# Editing a nanobody against ribosome hibernation promoting factor

Target, ribosome hibernation promoting factor from Lentisphaerota: MEIIVSGRHFTVTNELKSHVEDKLNAILSDKHLKISSVRVVLSVEKNRSQAEIVVNGKNLSFEADHDAYDMYEAIDKTVLKIEHQLSKRVDKLQDHHKKDSKPVLAEEATEEAAD

Starting nanobody, numbered sequentially along the chain: EVQLVESGGGLVQPGGSLRLSCAASGRTLSRYNMAWFRQAPGQEREFVAGIEGSTGSTLYADSVRGRFTNSRDNSKNTLYLQMNSLRAEDTAVYYCAASFADLRDLEADADYVSYWGQGTLVTVSS

Backbone model:
Amino acid sequence: MEIIVSGRHFTVTNELKSHVEDKLNAILSDKHLKISSVRVVLSVEKNRSQAEIVVNGKNLSFEADHDAYDMYEAIDKTVLKIEHQLSKRVDKLQDHHKKDSKPVLAEEATEEAAD
Amino acid sequence: EVQLVESGGGLVQPGGSLRLSCAASGRTLSRYNMAWFRQAPGQEREFVAGIEGSTGSTLYADSVRGRFTNSRDNSKNTLYLQMNSLRAEDTAVYYCAASFADLRDLEADADYVSYWGQGTLVTVSS
């Protein structure tokens, strides 16, 4: 898993880079997820900070952003948004694995595509 | 939440010295770039001095370079501005400021400041 952190109007410190990398590694280390890339853009717009995170992998894509006065808060809130999306995806995968080998109604199979 | 409280202002004679303090909350000094601004009557707030939180690197306005020293004490969570060789033109309200923006952006545009202190008055008069 490759995490790329970049800054706009803002110099990303080693402490901050480690902070965001540690948070992302903690939520994305599930062995069943095939994460290929994570892009983090940290920016300052006037007196506010923004963090944007895009996660891509096999059959998955998450993105979120948040702005705050404190860049650490912006990062933490954005990571929480990614974690929430991840939790929903994992729950759906686990629900599919609970089904037995018996055929299920085609409607359930097609409903998964509509979600 | 960032809280900034300045102190140390007062009346001083030309050629005198004064040290301003800015008490900061939490981890503000290490995480934010910190700066001093000042505002004379009828003027815009102007950058005086800045210090990068991560490195301690400093930037000074031309008008104060060589006379003012910006420093910090992380154990007391306090930013200092040592002002030497004071002149009447240094009379102003001095503000402590915090931002994630680079010091050059802060010097160019006070709108990059995220948090301001309430200010402390420095009067240089004979």

All structures and binding effects described here were predicted by computation, and none was measured.

## CDR3 and CDR1 around the target's D70

The Y115F mutant, edited in CDR3, was expected to be a much stronger binder than the starting design. Y115 had packed against the target's loop residue Y69, whereas F115 reached both Y69 and D70. Removing the hydroxyl may have let the ring settle more fully against this loop, although the nanobody's Y112 lost contact with target V44. The mutant became the baseline.

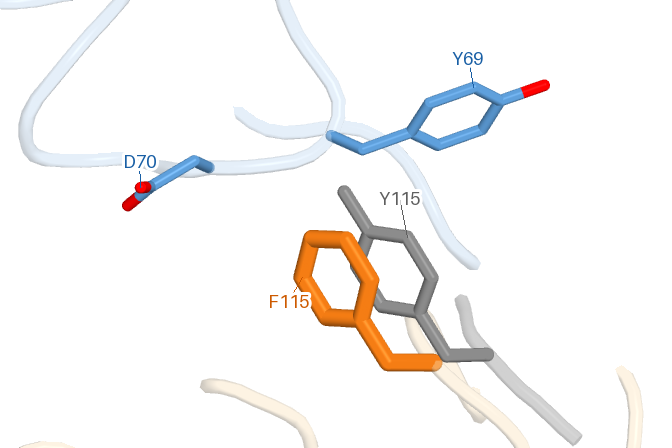
Y115F beside target Y69 and D70, with the old side chain gray, the new one orange and target residues blue. Here and below, any dashes link polar atoms that lie close in one sampled model; some don't hold up in repeat predictions, and the text doesn't count them.

S30L/F100Q/D102E gave what was expected to be a far weaker binder. In CDR3, F100 had lain against target L16, D70, M71 and Y72, and D102 had hydrogen-bonded to T11, including its backbone. S30, in CDR1, only grazed target E15. The mutant could not be placed reliably on the target. Replacing a ring with a polar amide was one plausible cause, but the edits could not be separated.

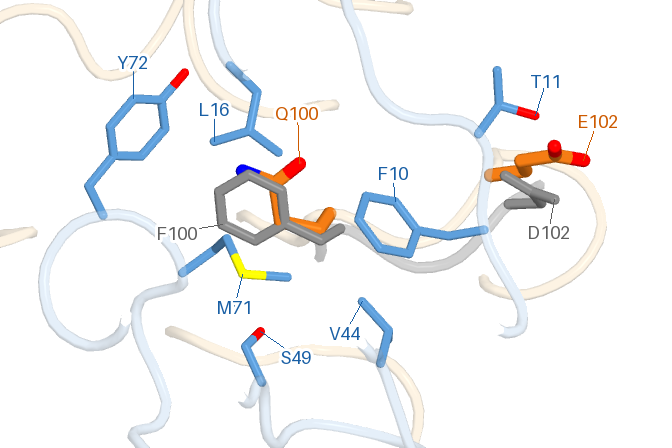
F100Q/D102E with target F10, T11, L16, M71 and Y72.

Much weaker binding was also predicted for R31Y/Y32A/D111Y. In CDR1, R31 had formed a salt bridge with target E15 and rested on Y72, while Y32 had hydrogen-bonded to D70. D111, in CDR3, had paired its backbone with that of target N47. The edits removed both the positive charge and the hydroxyl behind the CDR1 bonds, and no dependable complex emerged.

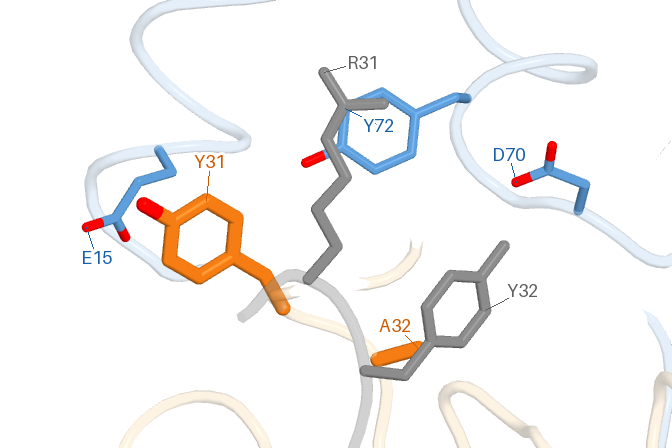
R31Y/Y32A with target E15, D70 and Y72.

F100M/D111G/S114K, all in CDR3, was expected to be a far weaker binder than the baseline. It exchanged the ring at 100 for a flexible chain and altered two residues that had hydrogen-bonded to the backbone of target N47. Glycine can loosen a loop, and lysine needs more room than serine, but the binding geometry was too uncertain to show which change mattered.

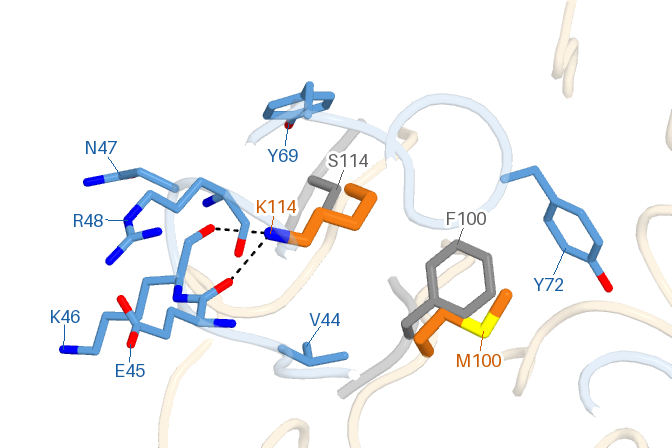
F100M/S114K with target V44, K46, N47, Y69 and Y72.

With Y32A alone, the nanobody was expected to be a much weaker binder. Alanine could not supply the tyrosine's hydrogen bond to target D70, and the model found no convincing placement. This edit could by itself have accounted for the result of R31Y/Y32A/D111Y, leaving the other two edits there unjudged.

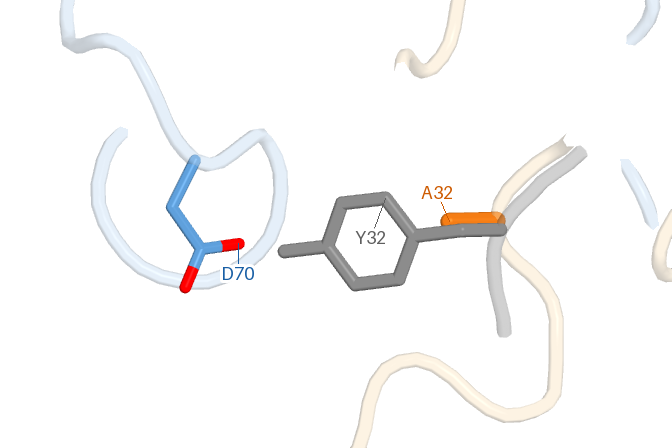
Y32A with target D70.

The CDR3 mutant D111Y/S114Y/F115H was predicted to bind far more weakly. Bulky rings replaced the two small residues bonded to the backbone of target N47, and a more polar ring replaced the phenylalanine against Y69 and D70. Crowding or poorer packing may have contributed, although no trustworthy complex was available to check either.

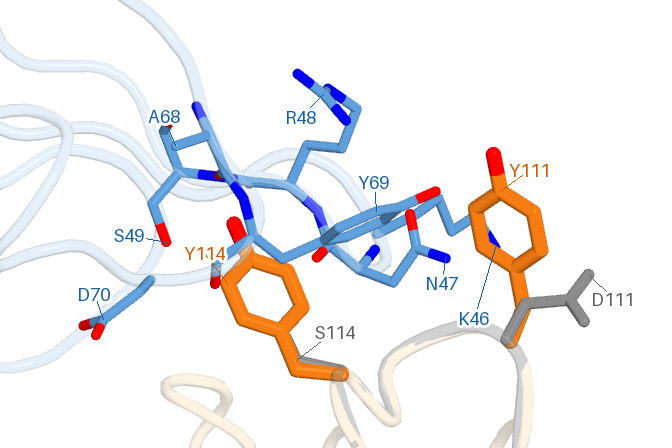
D111Y/S114Y laid onto the baseline's pose, with target K46, N47, Y69 and D70.

For S30L/F100Y/F115H, the expectation was a much weaker binder. The phenylalanines at 100 and 115, which had packed on the target's stretch from Y69 to Y72, both became more polar, while the marginal S30 became hydrophobic. The mutant's position on the target was unresolved, and no single edit could be blamed.

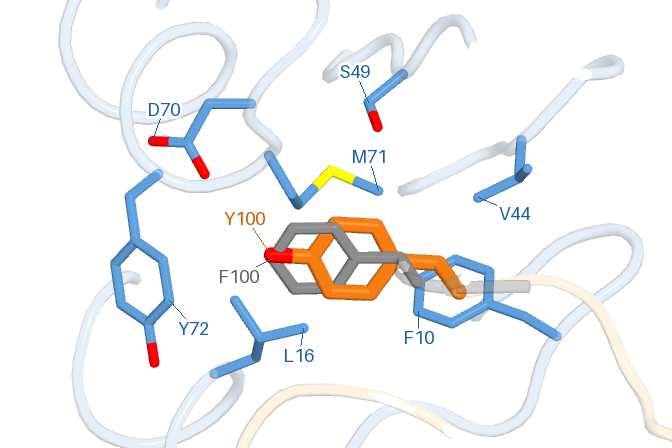
F100Y with target F10, L16, D70, M71 and Y72.

F115K was expected to be a weaker binder. The lysine made no lasting contact with the target, so the packing on Y69 and D70 disappeared without a salt bridge to replace it. Despite the nearby acid, this site appeared to suit a flat, nonpolar ring better than a positive charge. The baseline still carried only Y115F.

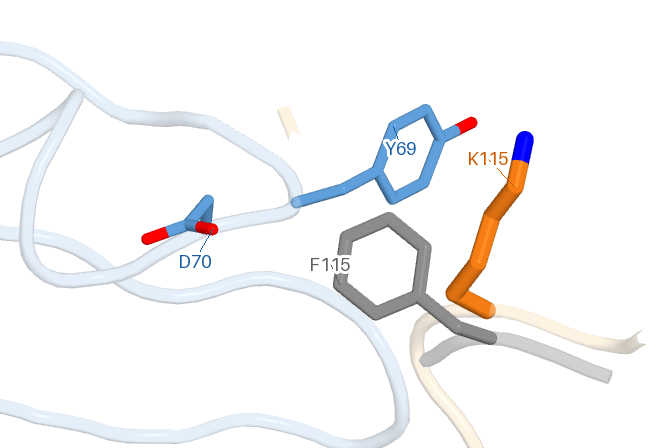
F115K with target Y69 and D70.

## CDR3 and the target's H9–T11 loop

D102Y yielded a mutant expected to be a stronger binder. The aspartate's hydrogen bonds to target T11 gave way to packing on H9 and F10 and a hydrogen bond to the F10 backbone. Tyrosine probably suited this loop because it offered a broad face to the two target rings while still allowing a polar bond. The nanobody's F100 also gained contact with F10, while S54 in CDR2 lost contact with T13. The edit joined Y115F in the baseline.

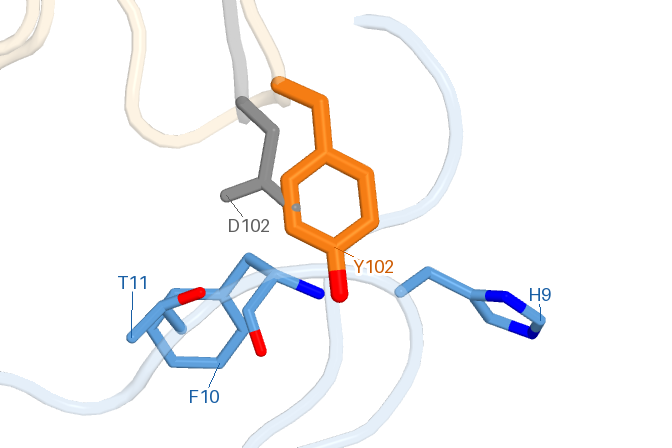
D102Y with target H9, F10 and T11.

F100I/A101D/V113Y, within CDR3, was expected to be a far weaker binder. F100 had been packing on target F10, M71 and Y72, whereas A101 only brushed V44 and V113 only brushed N47. The mutant had no reliable bound arrangement. Loss of the ring, a new charge beside hydrophobic V44 and added bulk near N47 were all possible causes.

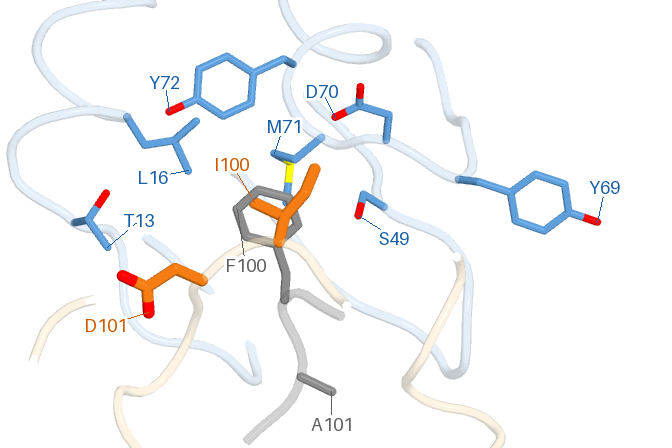
F100I/A101D laid onto the baseline's pose, with target L16, D70, M71 and Y72.

Predicted binding fell sharply with Y102T. Threonine kept neither the packing on target H9 and F10 nor the bond to the F10 backbone, and it did not recover the aspartate's earlier bonds to T11. A hydroxyl on a short, branched side chain seemed insufficient to engage this loop.

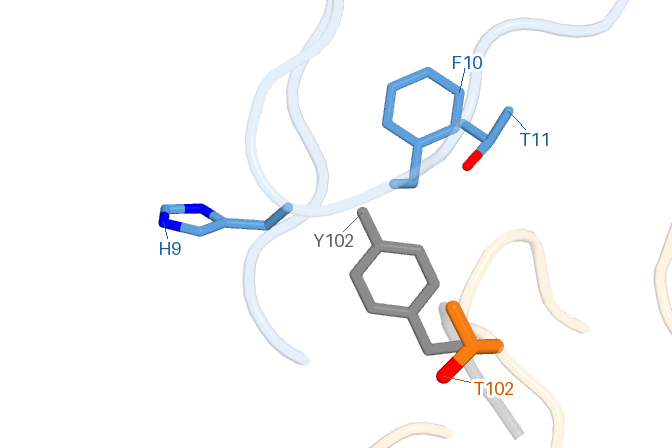
Y102T with target H9, F10 and T11.

## CDR1 and CDR3 along the target's K46–N47 and Y69–Y72 segments

The T28D/R104S/D111E mutant was expected to be a stronger binder. Positions 28 in CDR1 and 104 in CDR3 had no persistent target contact before or after, and E111 kept the backbone hydrogen bond to target N47. Elsewhere, the nanobody's R27 switched its salt bridge from target E15 to D70, Y32 gained packing on D70, S54 regained T13, and F100 lost F10. Contacts at the edited positions did not explain the gain, and no edit could be credited individually. All three entered the baseline.

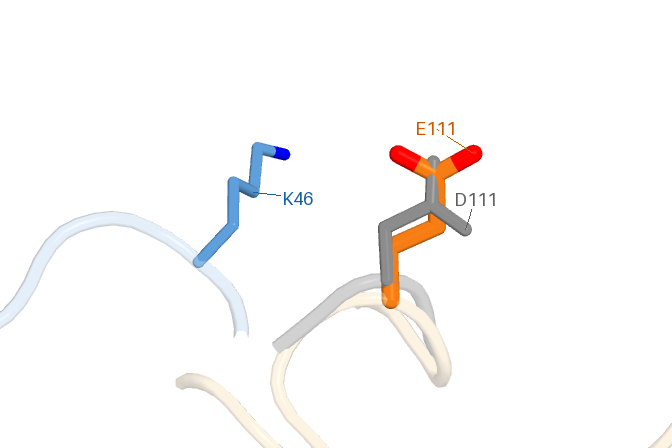
D111E with target K46.

The reversion F115Y was expected to be a weaker binder than this new baseline. Tyrosine packed on target D70 but lost Y69. In both backgrounds, therefore, only phenylalanine had reached the two residues together, suggesting that the hydroxyl hindered the ring's fit.

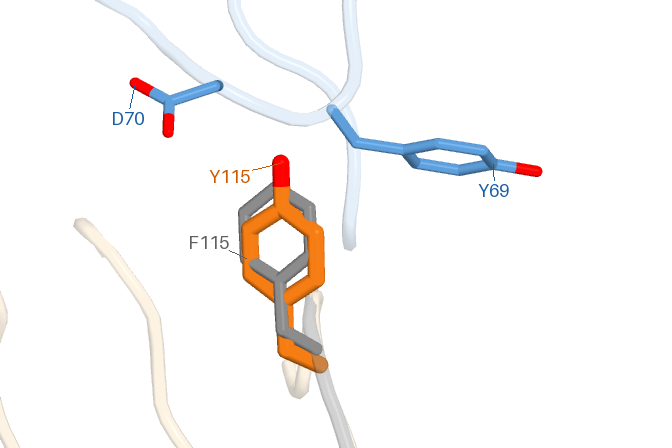
F115Y with target Y69 and D70.

R27N, in CDR1, left the expected binding essentially unchanged. The arginine's salt bridge to target D70 was reduced to a glancing contact by asparagine. The bridge apparently added little, as can happen when a charge pair is exposed to water. The baseline kept R27.

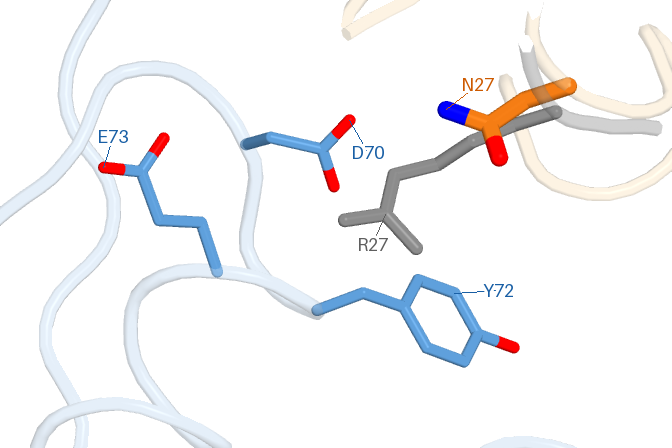
R27N with target D70, Y72 and E73.

A much weaker binder was expected from Y112I, in CDR3. The tyrosine had packed against the target's loop residue K46, and with isoleucine no credible complex was obtained. An aromatic face can lie along a lysine's long side chain, a fit that the shorter, branched isoleucine probably could not reproduce.

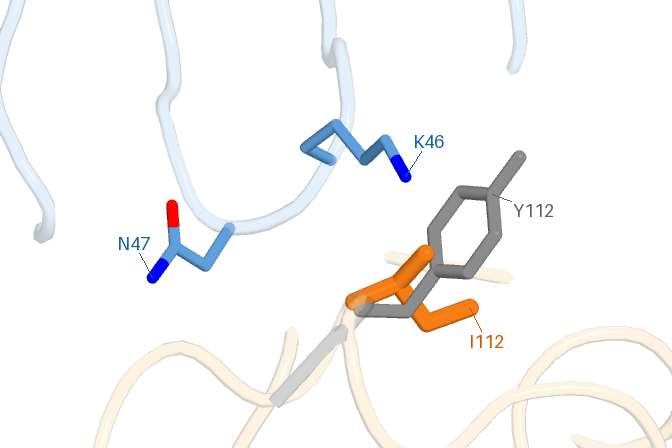
Y112I with target K46 and N47.

R27D/S30Y/F100Y was predicted to bind much more weakly. D27 placed a negative charge near target D70, where there had been a salt bridge. Y30 gained packing on E15, and Y100 hydrogen-bonded to D70 and kept its packing on D70 and M71 but lost Y72. The nanobody's Y32 also lost its hold on D70, and S54 lost T13. Charge repulsion and disturbed packing may have outweighed the new contacts, though their shares were unknown.

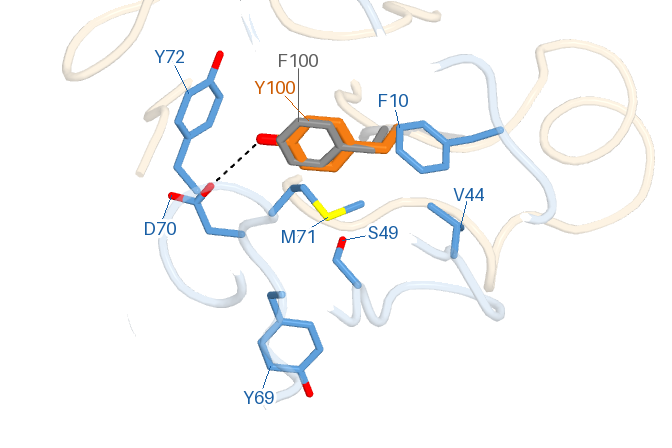
F100Y with target F10, D70, M71 and Y72.

On its own, F100S was expected to be a far weaker binder. The phenylalanine had spanned target D70 and the helical residues M71 and Y72, whereas serine touched only F10. A new backbone hydrogen bond from the nanobody's framework residue E1 to D70 did not compensate. The result suggested that this largely hydrophobic patch needed a large side chain to cover it.

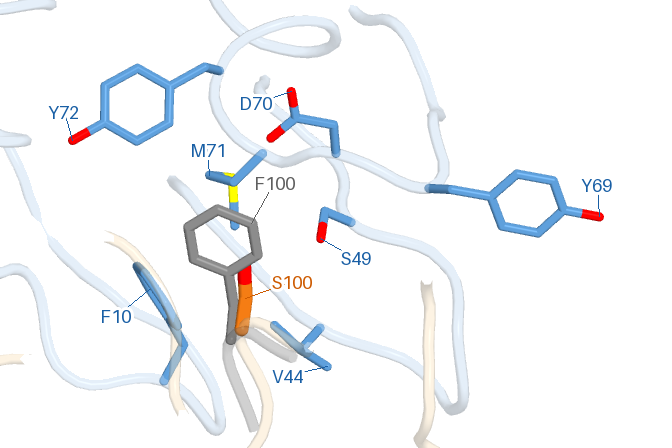
F100S with target F10, D70, M71 and Y72.

Y112W was expected to make the nanobody a much weaker binder. Tryptophan extended the packing from target K46 to V44 and E45, but the nanobody's S114 lost its packing on Y69. The larger ring may have displaced the neighboring part of CDR3, although the contacts alone did not account for so large a decline.

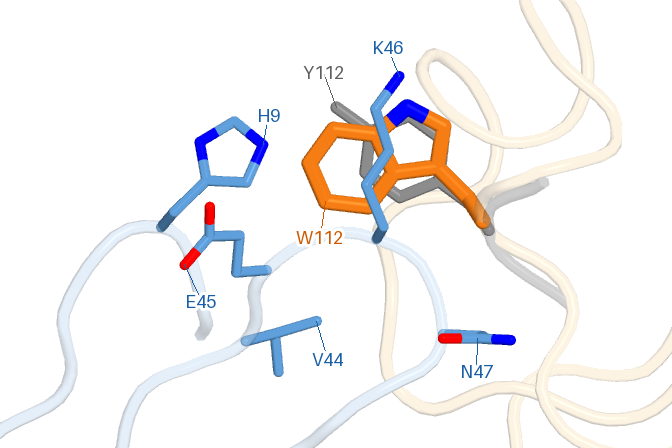
Y112W with target V44, E45, K46 and N47.

## The interface as a whole

The best design carried T28D/D102Y/R104S/D111E/Y115F. It had a confidently modelled interface and was expected to be a much stronger binder than the starting nanobody.

Its sequence: EVQLVESGGGLVQPGGSLRLSCAASGRDLSRYNMAWFRQAPGQEREFVAGIEGSTGSTLYADSVRGRFTNSRDNSKNTLYLQMNSLRAEDTAVYYCAASFAYLSDLEADAEYVSFWGQGTLVTVSS

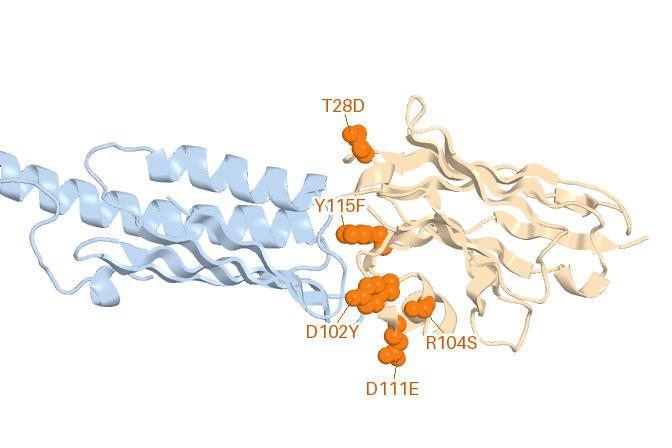
The final complex, with the target pale blue, the nanobody pale orange and side chains that differ from the start shown as orange spheres.

For this target, the predictions favored a set of well-fitted aromatic side chains. The nanobody's F100 covered target D70, M71 and Y72, and F115 lay against Y69 and D70. Tyrosine was preferred at 32 for bonding to D70, at 102 for packing along H9, F10 and T11, and at 112 for packing on K46.

Polar contacts surrounded these rings. The nanobody's R31 and D109 formed salt bridges with target E15 and K46, and E111 and S114 bonded to the N47 backbone, although none was tested by a single edit. The salt bridge from R27 appeared dispensable, and D28, S104 and E111 were favored only as a group.

The predictions argued against small side chains at 32, 100 and 102, against lysine or tyrosine at 115, and against isoleucine or tryptophan at 112. More tentatively, they disfavored an acid at 27 next to target D70. At 112 in particular, the favored side chain was the one that seemed to fit its site, even though a larger ring touched more of the target.